# Side-chain changes in a nanobody against a Kineosporia DUF3224 protein

Our target was a DUF3224 domain-containing protein from Kineosporia.

Target sequence: MTEIVADFQVTRWDAEPYAEQDTVMSQVVVEKTFTGAISGTSTARVLTAQAKTGQGYVASERFEGTIDGRSGTLVYQHGGIMDDGDGSTFGTIVPGSGTGDLADLRGTVSFWHDEKGATVTLKLS

Starting nanobody, numbered sequentially along the chain: QLQLVESGGGLVQAGGSMRLSCAASRNIIDFTMGWHRQAPGKQRELVAKISAYSTDYADSVKGRFTISRDNTKNTVYLQMNSLKVEDTAVYYCAADTFVFWGHYWGQGTQVTVSS

Modelled complex:
């Protein structure tokens, strides 16, 4: 198992709320730029939920660029839950979605941030 | 990117009131918004935060400060009443969101409380 960690920045998000009653829900287009061992850009479609004490999201994301020296495209789907300060995330590469040098990549993906920055962790299997 | 611009700071006498505003360049509905402050020689500290459902305050400002937001104007406010000399600081607007992996800061506005 190979673990790759890289920094990213969100360079665009376009949020449209579609429910604002008991739980605020939005659909969002997100763009990211990655630097380091993962270098390139991505576009994601994200569904978000904001509740009284928690938050959640699910995302479907297409990356284009280079991962550890290998170039191509890749799709991964991921999400996360924040429950009163306790966060957890999940995600996976969609099997068979890779192109070019990324064609056979499989593994898990997770996204996180703190005040120091935002990172992606890729665990290849 | 989210840009945050604070306004409303300045000089005020102790016991007075002041209202800070923070204008966001984009929709803030998915963000927890907050005010932080940094006095000379001290670390930046949280003053107040607001999400879709709740507010929270530092103990030192409870009962005197009120945070609010207007999502239709992408603006967050801090109403500061009964100001004390120790409230003197640069006040920063902040935005944080788990779902966009971002923590954003304004450039700050100076609040000076004179005796």
């Amino acid at each position: 198992m190979t673990e790759i960690v890289a920094d990213f920045q969100v360079t665009r998000w376009d949020a449209e709320p579609y429910a604002e009653q008991d739980t605020v829900m939005s659909q969002v287009v997100v763009e990211k730029t990655f630097t380091g061992a993962i270098s390139g850009t991505s576009t994601a479609r994200v569904l978000t939920a904001q509740a009284k004490t928690g938050q959640g999201y699910v995302a479907s994301e297409r990356f284009e660029g280079t991962i550890d020296g290998r170039s191509g495209t890749l799709v991964y789907q991921h999400g996360g839950i924040m429950d009163d300060g306790d966060g957890s995330t999940f995600g996976t590469i969609v099997p068979g979605s890779g192109t070019g040098d990324l064609a056979d990549l499989r593994g898990t993906v997770s996204f996180w941030h703190d005040e120091k920055g935002a990172t992606v962790t890729l665990k290849l299997s | 990117q989210l840009q945050l611009v604070e306004s409303g700071g300045g000089l005020v006498q102790a016991g007075g009131s002041m209202r800070l505003s923070c204008a966001a360049s984009r929709n803030i509905i998915d963000f927890t918004m907050g005010w932080h402050r940094q006095a000379p020689g001290k670390q930046r500290e949280l003053v107040a935060k607001i999400s879709a459902y709740s507010t929270d305050y530092a103990d030192s400002v409870k009962g005197r400060f009120t945070i609010s937001r207007d999502n239709t104007k992408n603006t967050v406010y801090l109403q500061m009443n009964s100001l004390k000399v120790e409230d003197t600081a640069v006040y920063y607007c902040a935005a944080d969101t788990f779902v966009f992996w971002g923590h954003y800061w304004g450039q700050g506005t100076q609040v000076t409380v004179s005796s």

Every structure and binding outcome here came from prediction rather than measurement.

## 1. F31R+F100T

The predicted effect of F31R+F100T on binding was severely detrimental, so the starting design remained our reference. Both phenylalanines, one in CDR1 and one in CDR3, had rested against target W13, and F100 had also reached target V28 and V30. The mutant could not be placed reliably, but polar replacements plausibly suited that hydrophobic surface poorly.

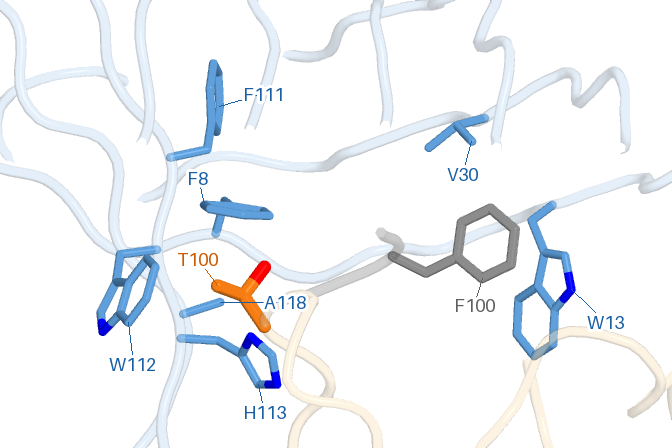
F100T laid onto the reference pose near target W13, V30 and F111, with the old side chain gray, the new one orange and target residues blue. Dashes in these pictures mark polar contacts in a single prediction; some don't hold up in repeat predictions, and the text doesn't count them.

## 2. F98M+V99Y

F98M+V99Y probably left the nanobody binding far less tightly. In the reference CDR3, F98 lay among target Y57, G80, I81, M82, T89 and W112, while V99 touched target T48 and Y57. With no dependable model of the mutant, we could only suspect the loss of a flat ring at 98, crowding at 99, or both.

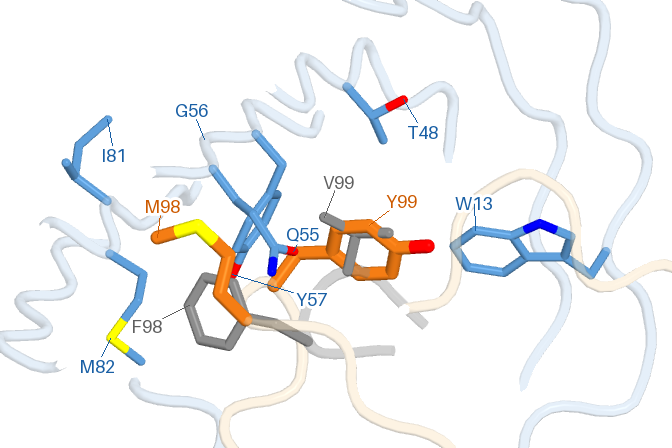
F98M+V99Y with target T48, Y57, I81 and M82.

## 3. D96H+Y104L

Predicted affinity for D96H+Y104L was compromised. These CDR3 mutations removed an aspartate that hydrogen-bonded to target H113 and a tyrosine that leaned on target W13. How this mutant sat on the target was uncertain, so its contacts offered no explanation.

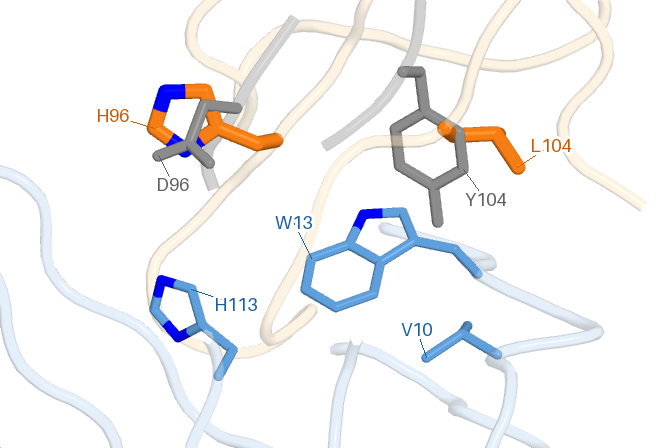
D96H+Y104L with target V10, W13 and H113.

## 4. F98L+G102F

Modelled binding strength for F98L+G102F seemed lower than for the reference. In CDR3, L98 kept much of the old site but no longer reached target T89 or W112. F102 covered target F8, V10, W13 and H113, where glycine had only grazed H113. That added packing apparently did not offset the losses, which included the hydrogen bond from binder D96 to target H113.

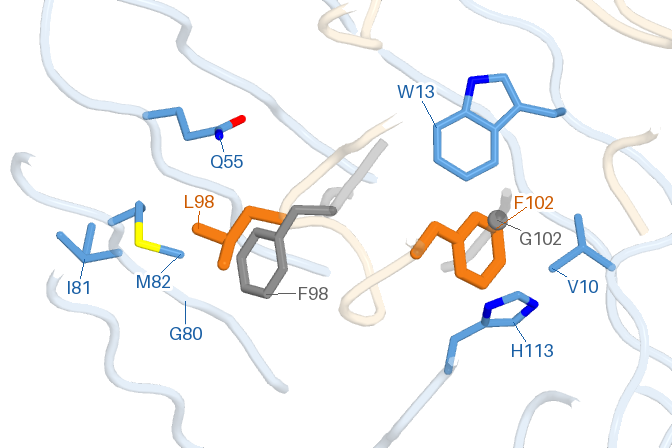
F98L+G102F with target V10, W13, I81, M82 and H113.

## 5. Y53L+W101V

When Y53L+W101V was applied, binding was predicted to strengthen greatly, and this mutant became the reference. In CDR2, L53 gave up tyrosine's hydrogen bonds to the target backbone at D22 and T23, kept target A51 and K52, and added V24. In CDR3, V101 traded tryptophan's broad, largely aromatic site for target F8, V10 and W13, with a backbone hydrogen bond to H113.

Binder I29 and D30 also gained hydrogen bonds to target Q50. The smaller side chains may have let the loops settle differently, though we could credit neither mutation alone.

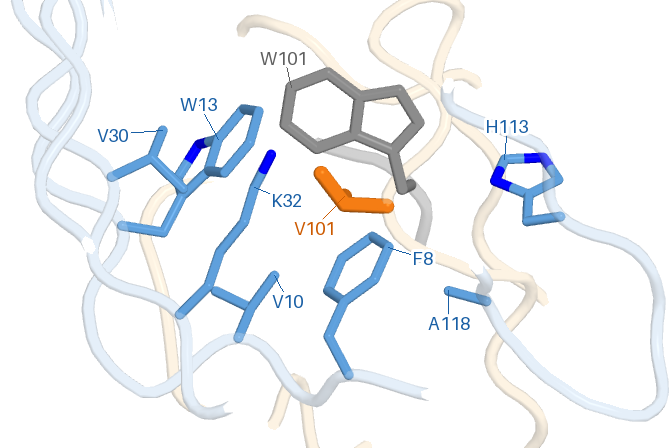
W101V with target F8, V10, W13, K32 and H113.

## 6. D96R+F98M

The computed effect of D96R+F98M was strongly detrimental. R96 lost aspartate's hydrogen bond to target H113 and only brushed M82. F98 had shifted in the new reference onto target T48, Q50, Q55, G56 and Y57, and methionine kept all but T48. A long cation with no evident partner, or a flexible chain replacing a rigid ring, could have been responsible.

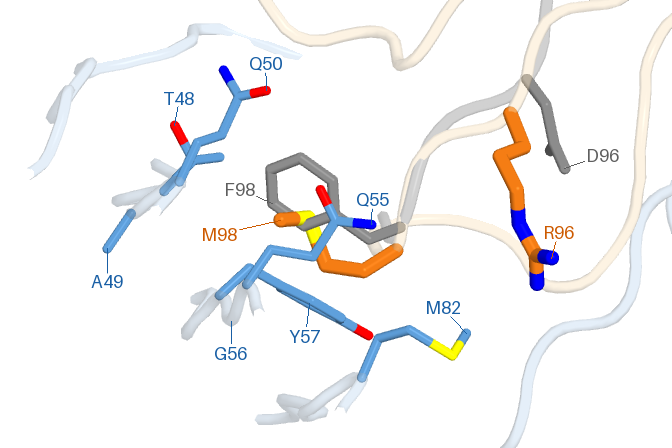
D96R+F98M with target T48, Q50, Y57 and M82.

## 7. R26Y+G102L

R26Y+G102L probably left the nanobody binding more tightly, and both mutations were carried forward. In CDR1, Y26 stayed against target W13, while its hydrogen bond went to the backbone of V10 instead of T11. L102 put a hydrophobic side chain on target F8, V10 and W13, where glycine had none to offer.

Binder F98 also returned to target G80, I81 and T89. Better nonpolar coverage may have outweighed the lost hydrogen bond between binder D96 and target H113.

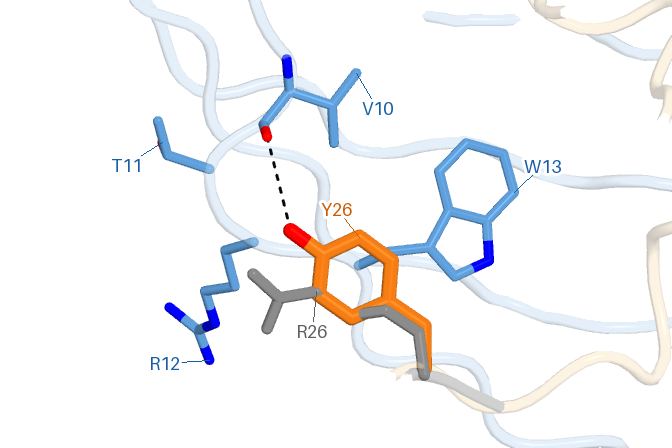
R26Y with target V10, T11, R12 and W13.

## 8. L53Y+F100D

Predicted binding strength for L53Y+F100D seemed about level with the reference, which stayed in place. Y53 recovered its hydrogen bonds to the target backbone at D22 and T23. By now F100 sat among target V30, K32, Y57, A59 and H78. Aspartate instead formed a salt bridge with target K32, made a backbone hydrogen bond to Y57 and touched F111. Charge pairing may have compensated for the lost ring.

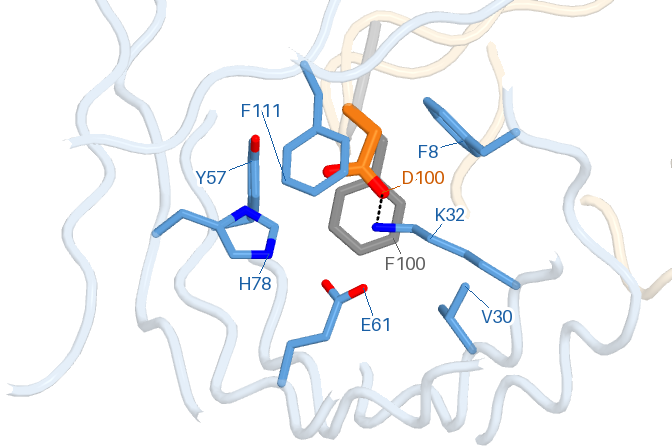
F100D with target K32, Y57, H78 and F111.

## 9. Y26R+L53R

With Y26R+L53R, predicted affinity was badly compromised. R26 hydrogen-bonded to the target backbone at T11 but lost the packing against W13. R53 bonded to the target backbone at E20, Q21 and D22 but left V24. Such hydrogen bonds compete with water, and they may have been poor payment for the hydrophobic contacts surrendered.

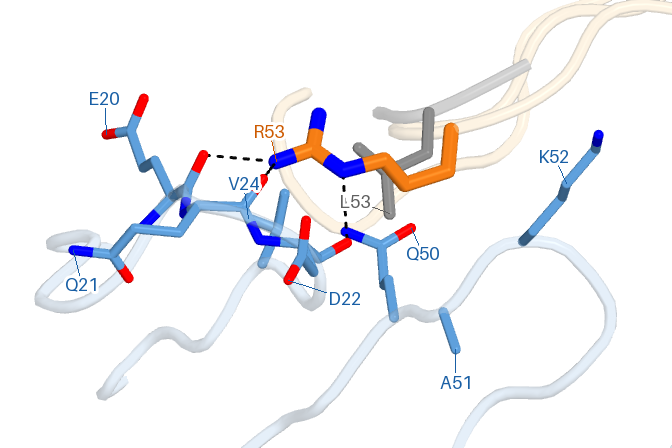
L53R with target E20, Q21, D22 and V24.

## 10. F100I+V101A

When F100I+V101A was applied, the hold on the target was expected to weaken. I100 touched target F8, Y57 and F111 but gave up V30, K32, A59 and H78. V101 had been lying against target F111 and W112, whereas alanine scarcely reached H113. Shrinking both neighbours likely left this part of the interface underfilled.

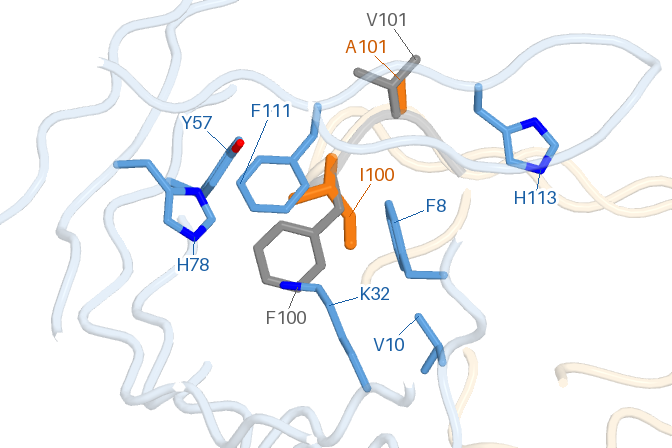
F100I+V101A with target F8, Y57, F111 and H113.

## 11. F31L+V99I

The modelled effect of F31L+V99I on binding was detrimental. L31 still met target W13, and I99 added target T48 to valine's contacts with W13 and Y57, so the local contacts did not explain the result. Elsewhere, binder I29 lost target P17 and binder F100 lost target Y57, perhaps reflecting a less favorable fit of the loops.

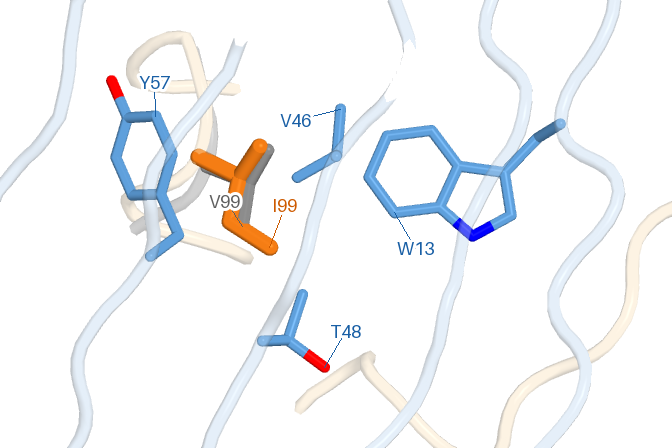
V99I with target W13, V46, T48 and Y57.

## 12. N27L+V99W

N27L+V99W probably left the nanobody binding much less tightly. In CDR1, L27 touched target A15 just as asparagine had. W99 kept target Y57 but lost W13, and binder D30 lost its packing against target T48 and its hydrogen bond to Q50. Tyrosine, isoleucine and tryptophan at 99 had now all appeared in poorer mutants, suggesting limited room there.

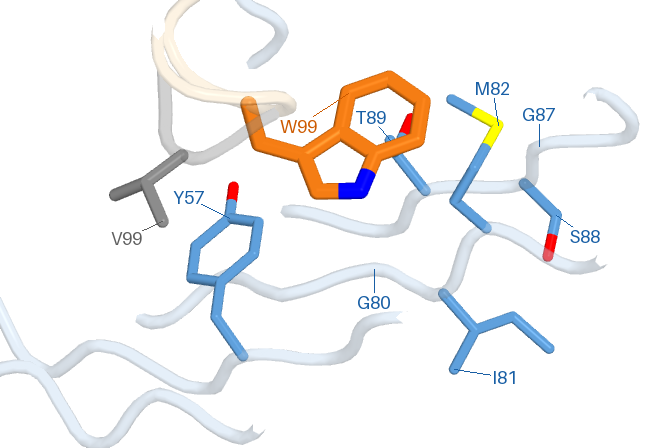
V99W with target Y57, I81, M82 and T89.

## 13. F98V+F100E

Predicted affinity for F98V+F100E was essentially unaltered, and the reference was retained. V98 held target Q55, Y57, I81 and M82 and added G56, but lost G80 and T89. E100 formed a salt bridge with target K32 while approaching the like charge of E61. Gains and losses may have cancelled, and the ring at 98 appeared dispensable in this pairing.

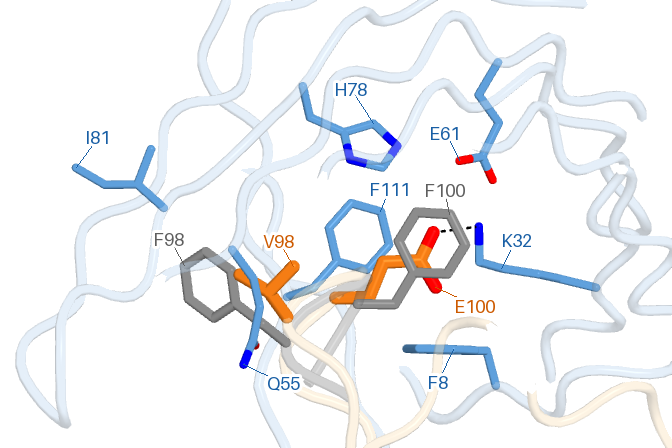
F98V+F100E with target K32, Q55, E61 and I81.

## 14. D30P+S51T

Computed binding strength for D30P+S51T seemed lower than for the reference. In CDR1, D30 had hydrogen-bonded to target S26, T48 and Q50. Proline touched target W13 and A15 but managed only a backbone bond to Q50. Neither residue at CDR2 position 51 engaged the target consistently, so the lost polar network was the likelier cause, although an indirect effect remained possible.

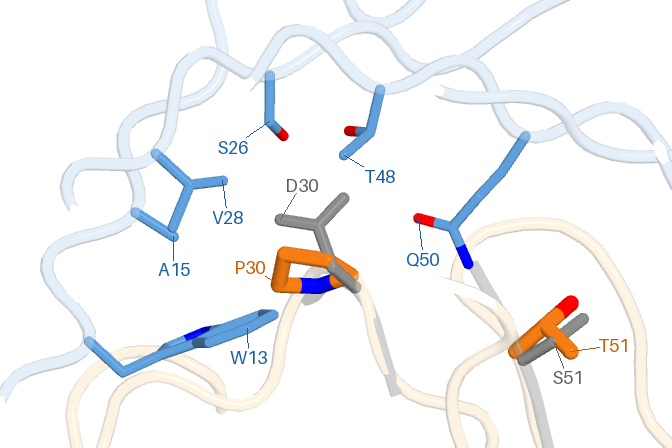
D30P+S51T with target W13, S26, T48 and Q50.

## 15. F100D+V101W

When F100D+V101W was applied, binding was predicted to strengthen, giving us a new reference. D100 again paired with target K32, made a backbone hydrogen bond to Y57 and touched F111. W101 lay against target M82, G87, T89 and W112, a largely different site from the one it had occupied at the start.

Remember that F100D had been neutral alongside L53Y, and that removing W101 had been part of a large gain. The value of tryptophan here apparently depended on the surrounding loop.

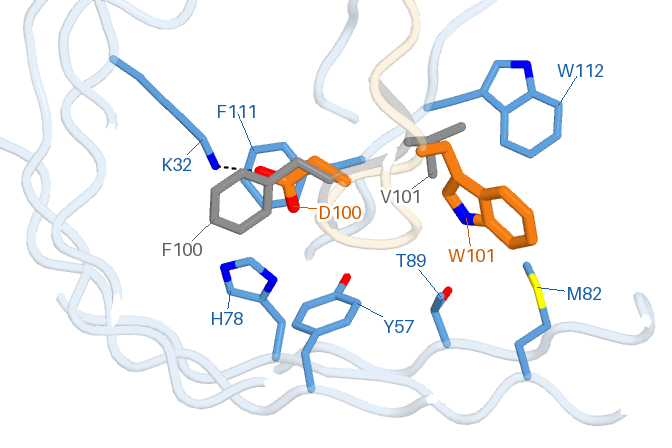
F100D+V101W with target K32, Y57, M82, T89 and W112.

## 16. F31R+L102I

The predicted effect of F31R+L102I was sharply detrimental. R31 still lay against target W13, but its CDR1 neighbours Y26 and I29 lost hydrogen bonds to target V10 and Q50, respectively. I102 kept target V10 and lost F8. A charge at 31 may have disturbed CDR1, consistent with our first mutant, and isoleucine's branching may have shortened its reach.

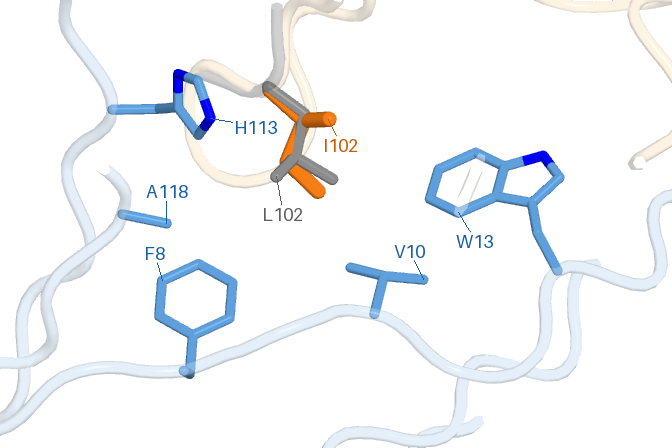
L102I with target F8, V10 and W13.

## 17. D100N+L102F

D100N+L102F probably left the nanobody binding less tightly. N100 still hydrogen-bonded to target K32 and Y57, but a neutral amide could not form the salt bridge. F102 added target W13 and H113 to leucine's contacts. Losing the charge was a plausible cost, although phenylalanine at 102 had also appeared in an earlier setback.

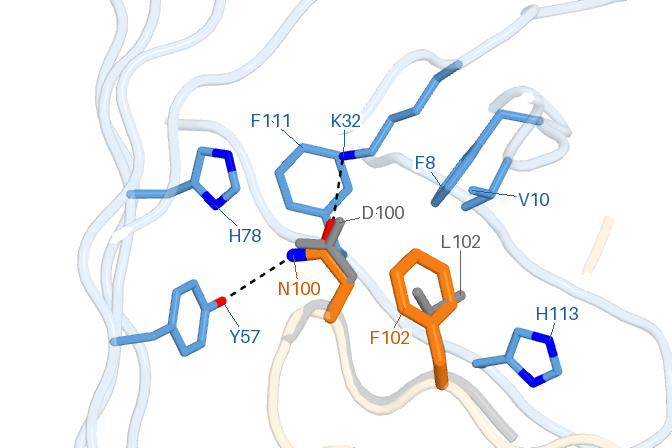
D100N+L102F with target F8, V10, K32, Y57 and H113.

## 18. Y26R+D30N

Predicted affinity for Y26R+D30N was compromised. R26 bonded to the target backbone at T11 but abandoned tyrosine's packing against V10 and W13. N30 kept hydrogen bonds to target S26 and T48 and added one to Q50, while binder D100 lost its backbone bond to target Y57. The contacts pointed more toward the missing ring, without separating the two mutations.

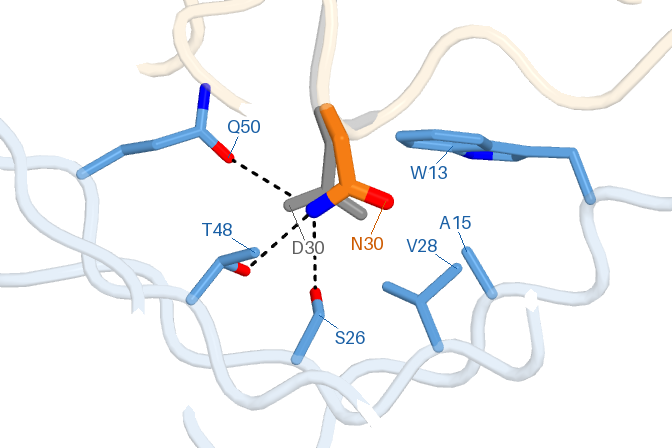
D30N with target W13, S26, T48 and Q50.

## What the predictions favored

The best design was mutant 15, which carried R26Y+Y53L+F100D+G102L relative to the start. Its interface was modelled with confidence, and its predicted binding was far better.

Final sequence: QLQLVESGGGLVQAGGSMRLSCAASYNIIDFTMGWHRQAPGKQRELVAKISALSTDYADSVKGRFTISRDNTKNTVYLQMNSLKVEDTAVYYCAADTFVDWLHYWGQGTQVTVSS

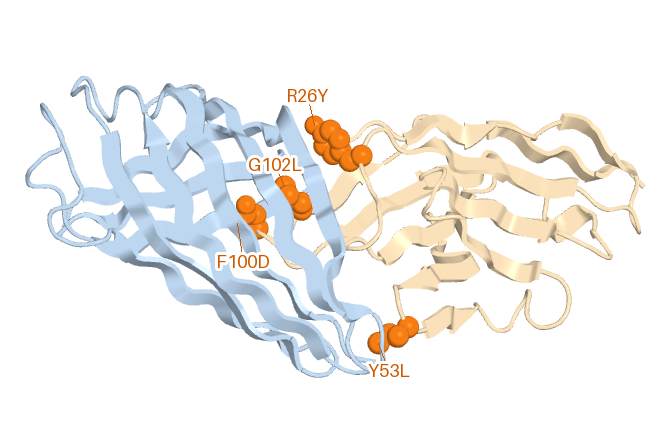
The whole final complex, with the target pale blue, the binder pale orange and side chains that differ from the start as orange spheres.

So what did this target want? Because mutations came in pairs, each preference was an inference. In CDR3, the predictions favored an acid at 100 facing target K32, surrounded by hydrophobic residues. Binder F98 lay on target Y57, I81 and M82, and a compact V99 met target W13, V46 and Y57. Leucine at 102 covered target F8 and V10, and tryptophan at 101 suited target M82 and W112 when accompanied by D100.

In the other loops, they favored aromatic rings at 26 and 31 against target W13, a hydrogen-bonding aspartate at 30 facing target S26 and T48, and leucine at 53 beside target V24, with tyrosine apparently tolerated there.

They disfavored mutants that introduced arginine at 26, 31, 53 or 96, methionine at 98 or a larger residue at 99, or that shrank 100 and 101 together. Extra contacts alone did not assure better predicted binding, especially when the neighbouring residues lost theirs.